# A nanobody against a polymerase nucleotidyl transferase domain-containing protein

The target, a polymerase nucleotidyl transferase domain-containing protein from Pseudomonadota: MYKGWPMIDLREKDRKAICALAASIFPKGAEIWAYGSRVKGTNHDTSDLDLVVRFPEQQSRAEGFSQLADFIEALRDSNIPIIVQVMAWHGIPEHFKTNIQSCYQVLWPVGSDDHG

The starting nanobody: EVQLVESGGGVVQPGGSLRLSCAASGFTFSKHGMHWVRQAPGKGPEWVSSISKKGSVMDYADSVKGRFTISRDNSKNTLYLQMNSLRPEDTALYYCARTVRGPYSETQPVSGLDYSSQGTLVTVSS

Here is the predicted structure of the unmutated complex.
């Protein structure tokens, strides 16, 4: 059976740009999860893209801040036409973590859900 | 050899202002996120603020938000902390720190920082 069809309402060129930035910044073992309206299918073309970064257990908090900050700066410098909101998993209240876990898609690393 | 040298501390009355500086050498300053950490007498270290390598992403502890401003000048290899509306509870030894890239450290939560050895003392008292 097929797996990895995009379940995120996001232009392919924007997905590729985000994944390329992530690959250049985040360490092996990190993941970026998409959640919110673009995953639930309730979005508009101009809706924000909501992302959370899951760092490896060994990642220090200082390294995590620096990597997240670099990613945010790179997104701001990019040609991506929507607001990309990014949070670190560790900074999210437990209730919100449960909600995200109920409805998310792995945006990066590439290939975990990609069929093609 | 990595060196981080703080200055600008002193004694100030409540409501006053101070500007701390941290001169960096021995590494490529613009490739590191930078941080301020403080340690009040008889207390453990407390994270104060962080700034991205380009200086455009910043974060603050709730206790200082709205009163303190972190900034950096990469052409001068210098980190700053502008402290306004100072309160007695801001009294502490202030350290600058850089983010360490390398083998992961098991120590948390302020692990992964490379601190100065000295700090600069801020005393807020009437």
């Amino acid at each position: 059976m097929y797996k990895g069809w995009p379940m995120i309402d996001l232009r392919e060129k924007d997905r590729k740009a985000i994944c390329a930035l992530a690959a250049s910044i985040f360490p092996k073992g990190a993941e970026i999860w998409a959640y919110g309206s673009r995953v639930k299918g309730t979005n508009h073309d101009t809706s924000d893209l909501d992302l959370v970064v899951r760092f490896p257990e060994q990642q220090s908090r200082a390294e995590g801040f620096s990597q997240l900050a670099d990613f945010i700066e790179a997104l701001r410098d990019s040609n991506i036409p929507i607001i990309v909101q990014v949070m670190a998993w560790h900074g999210i209240p437990e209730h919100f973590k449960t909600n995200i876990q109920s409805c998310y898609q792995v945006l990066w690393p590439v290939g975990s859900d990609d069929h093609g | 050899e990595v060196q981080l040298v703080e200055s600008g501390g002193g004694v100030v009355q409540p409501g006053g202002s101070l500007r701390l500086s941290c001169a960096a050498s021995g590494f490529t300053f613009s490739k590191h996120g930078m941080h301020w950490v403080r340690q009040a007498p008889g207390k453990g270290p407390e994270w104060v603020s962080s700034i991205s390598k380009k200086g455009s992403v910043m974060d603050y502890a709730d206790s200082v938000k709205g009163r303190f401003t972190i900034s950096r000048d990469n052409s001068k290899n210098t980190l700053y902390l502008q402290m306004n509306s100072l309160r007695p509870e801001d009294t502490a030894l202030y350290y600058c720190a850089r983010t360490v890239r390398g083998p992961y450290s098991e120590t948390q939560p302020v692990s992964g920082l490379d601190y100065s050895s000295q700090g600069t003392l801020v005393t807020v008292s009437s």

The site was a largely helical stretch of the target, presenting nonpolar Ala62, Phe65, Ala69 and Ile72 beside acidic Glu63, Asp70, Glu73 and Asp77. Numbering runs sequentially along each chain, not by an antibody scheme.

All structures and outcomes here were predicted by computation rather than measured. Each variant was made by mutating the working design, the best binder so far, and was compared with it.

## CDR2 and target Glu73

The first variant was Ser52→Thr/Arg101→Lys. Binder Ser52 had hydrogen-bonded to target Glu73, while Arg101 grazed target Glu63. With both mutations applied, contact with the target was predicted to weaken greatly. No reliable pose emerged, and this variant alone could not apportion the loss.

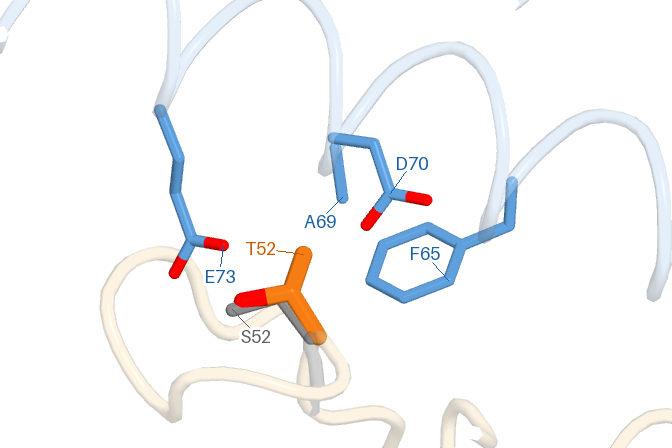
Ser52→Thr laid onto the earlier pose, with the old side chain gray, the new one orange, and target Phe65, Ala69, Asp70 and Glu73 blue. Dashes in these pictures mark polar contacts in a single prediction; the text goes by what most predictions agree on, which may be fewer bonds.

Ser56→Lys replaced a serine that packed against and hydrogen-bonded to target Glu73, with backbone hydrogen bonds to Glu73 and Arg76. The variant ranked below the working design in predicted binding. Its placement was uncertain, but a long side chain may have fitted this close polar network poorly.

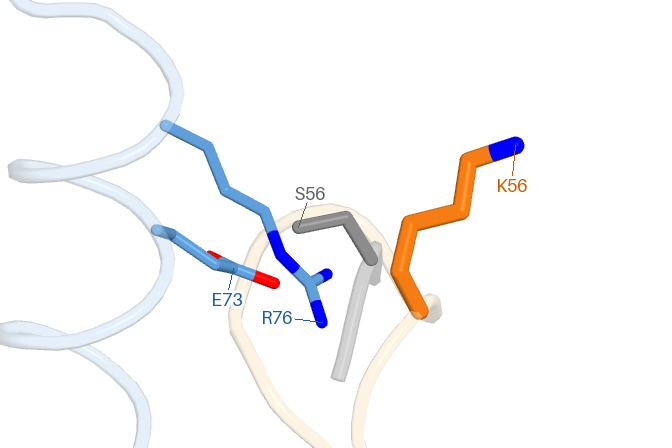
Ser56→Lys beside target Glu73 and Arg76.

## CDR3 and the target's loop

Tyr104→Gln removed a ring that brushed target Glu57, Gln59 and Ser60. With this mutation included, the binder was expected to outbind the working design, and it was carried forward. Gln104 packed against target Gln58 and hydrogen-bonded to Glu63, while binder Lys54 gained a backbone hydrogen bond to target Glu73. A slimmer side chain probably suited this edge.

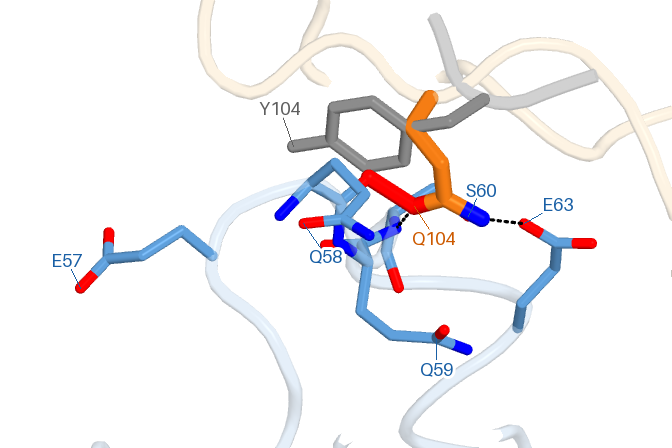
Tyr104→Gln with target Glu57, Gln58, Gln59, Ser60 and Glu63.

Gln104→Phe exchanged the amide contacting target Gln58 and Glu63 for a ring. Modelled engagement faded, so glutamine stayed. Phenylalanine found no lasting partner, again suggesting that aromatic bulk was unhelpful here.

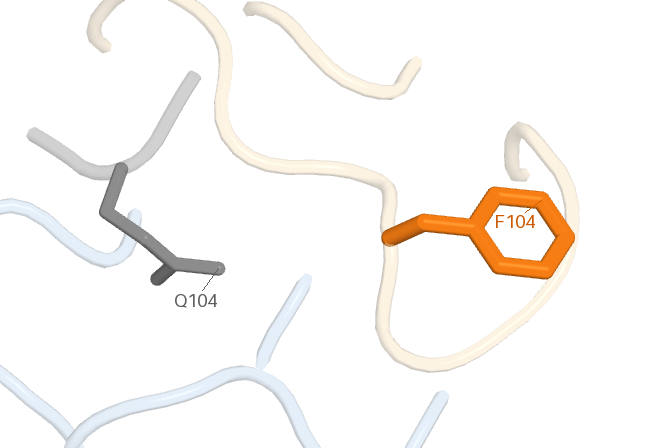
Gln104→Phe, with the old binder laid onto the new pose and no target residue near enough to draw.

## CDR1 and the helix face

Gly33→Leu added a side chain where glycine had only skimmed target Ser66. The mutation was classed as neutral for predicted affinity and was not kept. Leu33 packed against target Phe65 and Ser66, but the pose shifted, and binder His35, Lys53 and Thr99 lost their packing on target Ala62, Asp70 and Glu63, respectively. Gains and losses apparently cancelled.

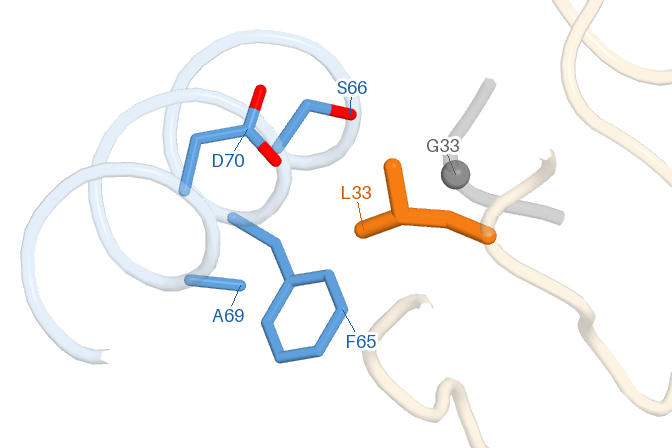
Gly33→Leu facing target Phe65, Ser66, Ala69 and Asp70.

## The binder's loops along the acidic flank

In Gln104→Pro/Val110→Thr, the glutamine had contacted target Gln58 and Glu63, while the valine had no regular partner. With the pair applied, contact was predicted to strengthen, and this became the working design. Neither new residue touched the target steadily, although binder Thr99 gained packing on target Ala62. Proline may have usefully stiffened the loop, but neither mutation could be credited alone.

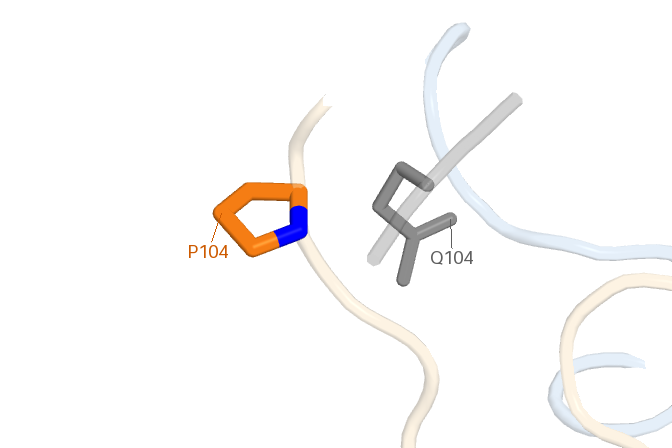
Gln104→Pro, with the old binder laid onto the new pose and no target residue in drawing range.

Ser56→Arg/Gly102→Asp altered the serine bonded to target Glu73 and Arg76 and a glycine lightly touching target Glu63. The variant fell below the working design in predicted binding. Arg56 made backbone hydrogen bonds to target Glu73 and Arg76 and salt bridges with Glu73 and Asp77, but brought its positive charge close to Arg76. Binder Asp102 grazed target Glu63. Repulsion at either position, or arginine's bulk, may have outweighed the salt bridges.

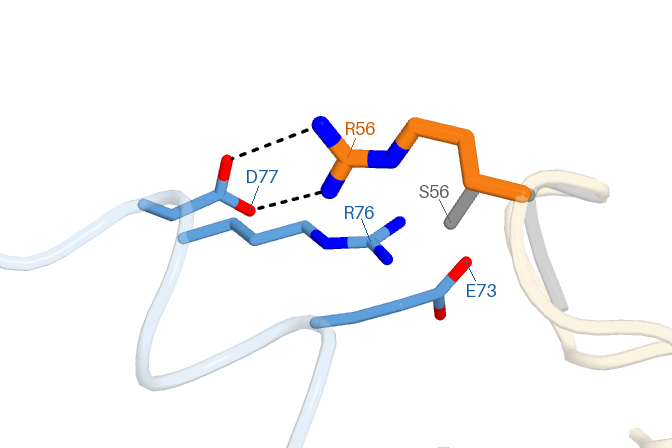
Ser56→Arg among target Glu73, Arg76 and Asp77.

Arg101→Lys/Thr107→Asp changed an arginine at the fringe of target Glu63 and a threonine without steady target contact. The binder was expected to track the working design closely, and neither mutation was retained. Lys101 stayed peripheral and Asp107 found no partner, consistent with little change.

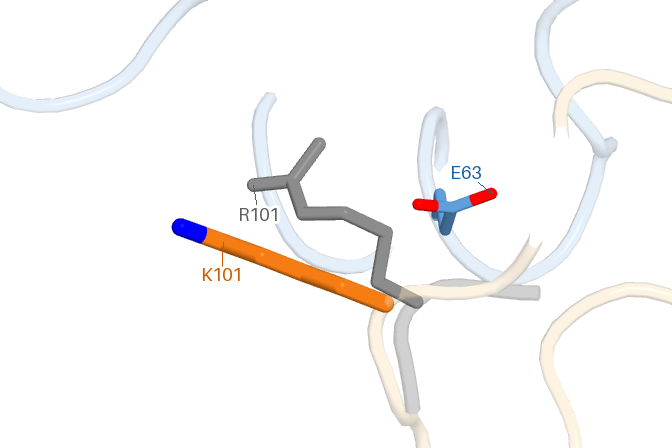
Arg101→Lys from the paired variant, near target Glu63.

Val100→Lys replaced another residue that just reached target Glu63. Predicted engagement diminished. Despite its complementary charge, lysine made no stable contact, and the contacts left the decline unexplained.

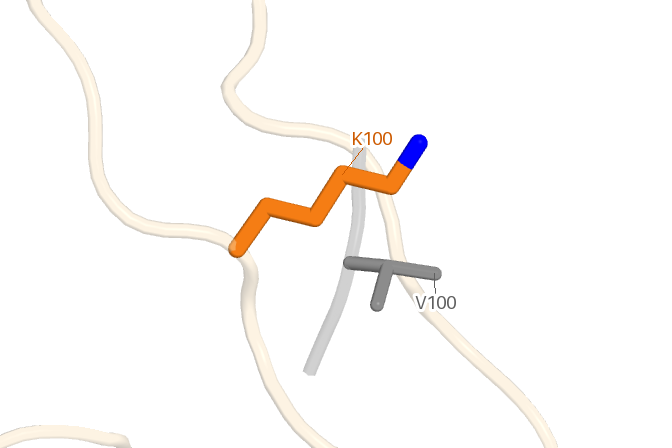
Val100→Lys, with no target residue close enough to show.

## Around target Phe65, Glu63 and Glu73

Ile51→Trp enlarged a residue in marginal contact with target Phe65. The computed classification was strongly affinity-reducing. Trp51 still only grazed Phe65, and the pose moved. Binder Trp47 gained packing on target Ala62, but Lys53 lost its packing on target Asp70, as did Thr99 on target Ala62 and Glu63. Position 51 usually faces into a nanobody's core, where an indole could have distorted the binding surface.

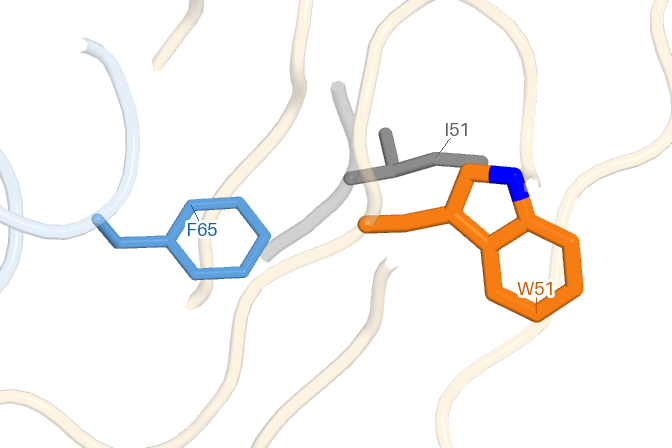
Ile51→Trp beside target Phe65.

Ile51→Met gave the same neighbour of target Phe65 a flexible side chain. Modelled binding persisted essentially unchanged, and isoleucine stayed. Methionine touched Phe65 just as lightly, and its similar volume probably made it easy to accommodate.

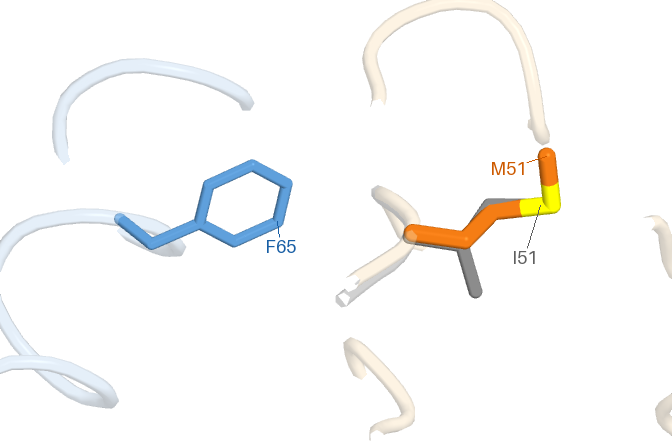
Ile51→Met beside target Phe65.

Arg101→Lys, now alone, shortened the side chain skirting target Glu63. The variant ranked alongside the working design in predicted binding and was set aside. Lysine kept the charge and the faint contact, apparently adding nothing.

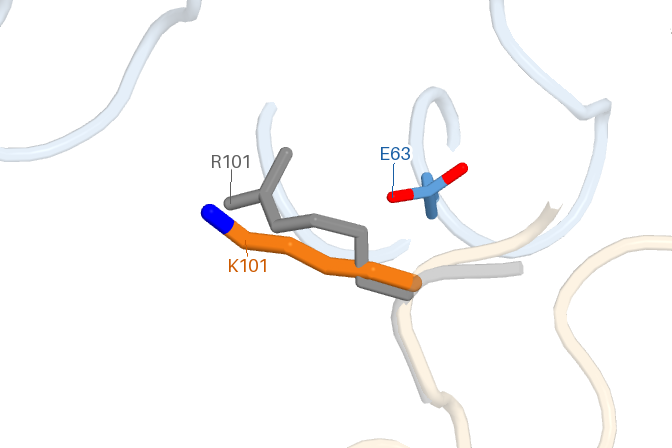
Arg101→Lys near target Glu63.

Ser52→Ile removed the hydroxyl from a residue hydrogen-bonded to target Glu73. With isoleucine included, the binder was expected to underperform the working design severely. No dependable pose was found, though lost bonding and crowding were both plausible causes.

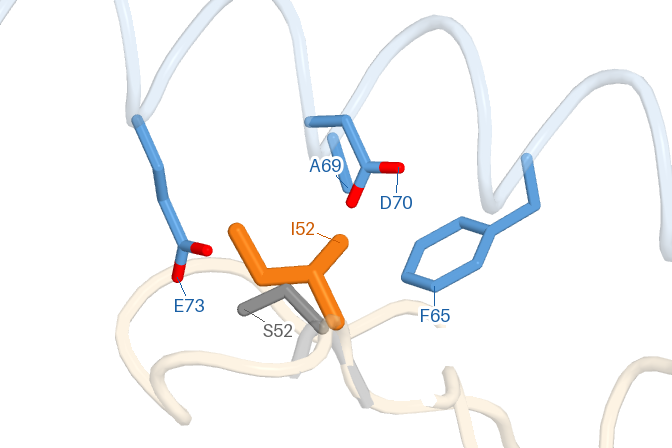
Ser52→Ile laid onto the earlier pose, with target Phe65, Ala69, Asp70 and Glu73.

Ser52→Gln replaced that same partner of target Glu73 with a longer polar residue. Predicted engagement fell sharply, again without a trustworthy pose. Since glutamine and threonine can both donate hydrogen bonds, the series suggested that polarity was insufficient and that serine's small size mattered.

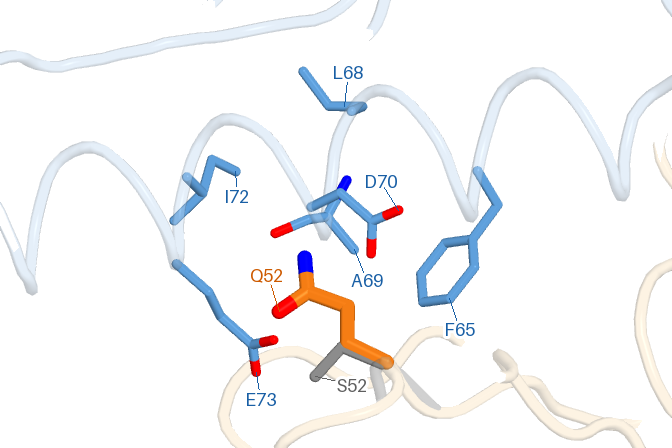
Ser52→Gln laid onto the earlier pose, with target Phe65, Leu68, Ala69, Asp70, Ile72 and Glu73.

## CDR3 and the start of the helix

Arg101→Tyr put a ring where arginine had scarcely met target Glu63. The mutation was predicted to enhance affinity and joined the working design. Tyr101 packed against target Glu63 and Gln67. Its broad, rigid face probably covered their side chains better than flexible arginine or lysine had.

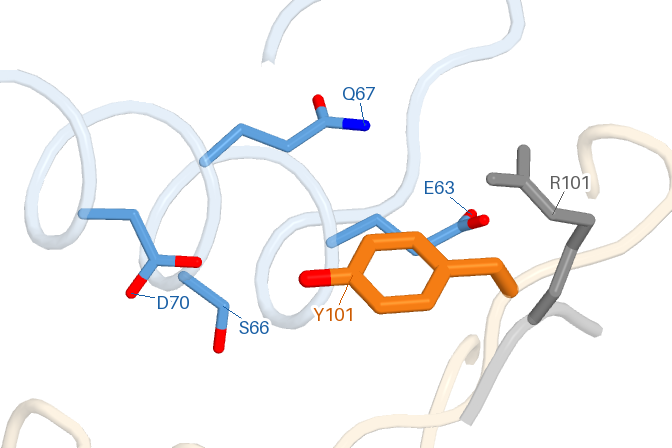
Arg101→Tyr with target Glu63, Ser66, Gln67 and Asp70.

Thr107→Asp changed a residue that still lacked a steady target partner. When it was applied alone, binding was predicted to weaken, so threonine stayed. Asp107 made no lasting contact either. Added negative charge might have been unwelcome near an acidic site, but the contacts did not explain why it had been tolerated alongside binder Lys101.

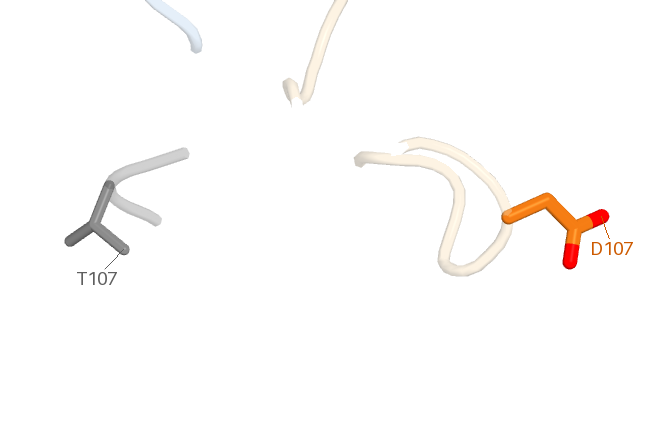
Thr107→Asp, with the old binder laid onto the new pose and no target residue near enough to draw.

Tyr101→Asn substituted a short amide for the ring lying against target Glu63 and Gln67. The variant ranked far below the working design in predicted binding. Asn101 held no steady contact, and packing was also lost between binder Ser56 and target Glu73, and between binder Thr99 and target Ala62 and Glu63. The ring may therefore have steadied the wider interface.

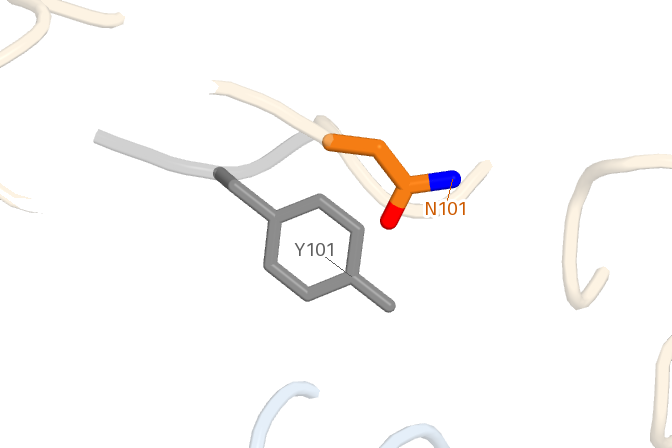
Tyr101→Asn, with the old binder laid onto the new pose and no target residue in drawing range.

## The whole interface

The best design overall: EVQLVESGGGVVQPGGSLRLSCAASGFTFSKHGMHWVRQAPGKGPEWVSSISKKGSVMDYADSVKGRFTISRDNSKNTLYLQMNSLRPEDTALYYCARTVYGPPSETQPTSGLDYSSQGTLVTVSS

It carried Arg101→Tyr/Tyr104→Pro/Val110→Thr and ranked far above the start in predicted binding. In its confidently modelled interface, binder Pro104 rested against target Gln58, and binder Gly102 made a backbone hydrogen bond to target Glu63.

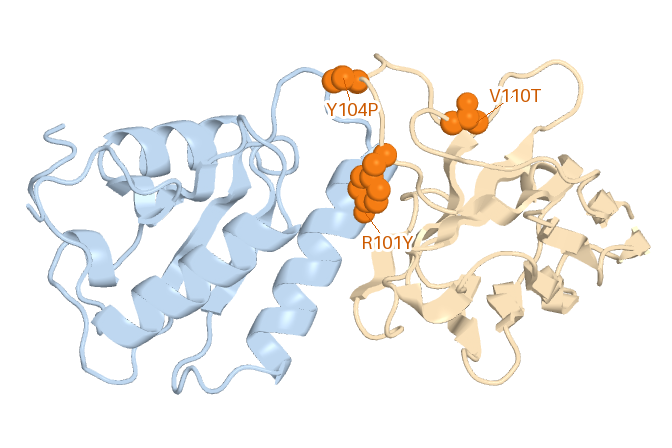
The final complex, with the target pale blue, the binder pale orange and side chains differing from the start as orange spheres.

The predictions favored small polar side chains around target Glu73, supplied by binder Ser52 and Ser56. Positive charge was well placed at binder Lys53 and Lys54, which formed salt bridges with target Asp70 and Asp77. Binder His35, Ser50, Val57, Asp59 and Leu113 covered the helix's nonpolar face, and Thr99 hydrogen-bonded to target Ser66, although neither these residues nor the two lysines were varied.

Elsewhere in the binder, the predictions favored an aromatic ring at 101, a nonaromatic residue at 104 (best as proline together with Thr110), and a medium-sized hydrophobic residue at 51. They argued against enlarging either serine, or placing tryptophan at 51, lysine at 100, or aspartate at 107 alongside Tyr101. On this acidic helix, close fit appeared to count for more than added positive charge.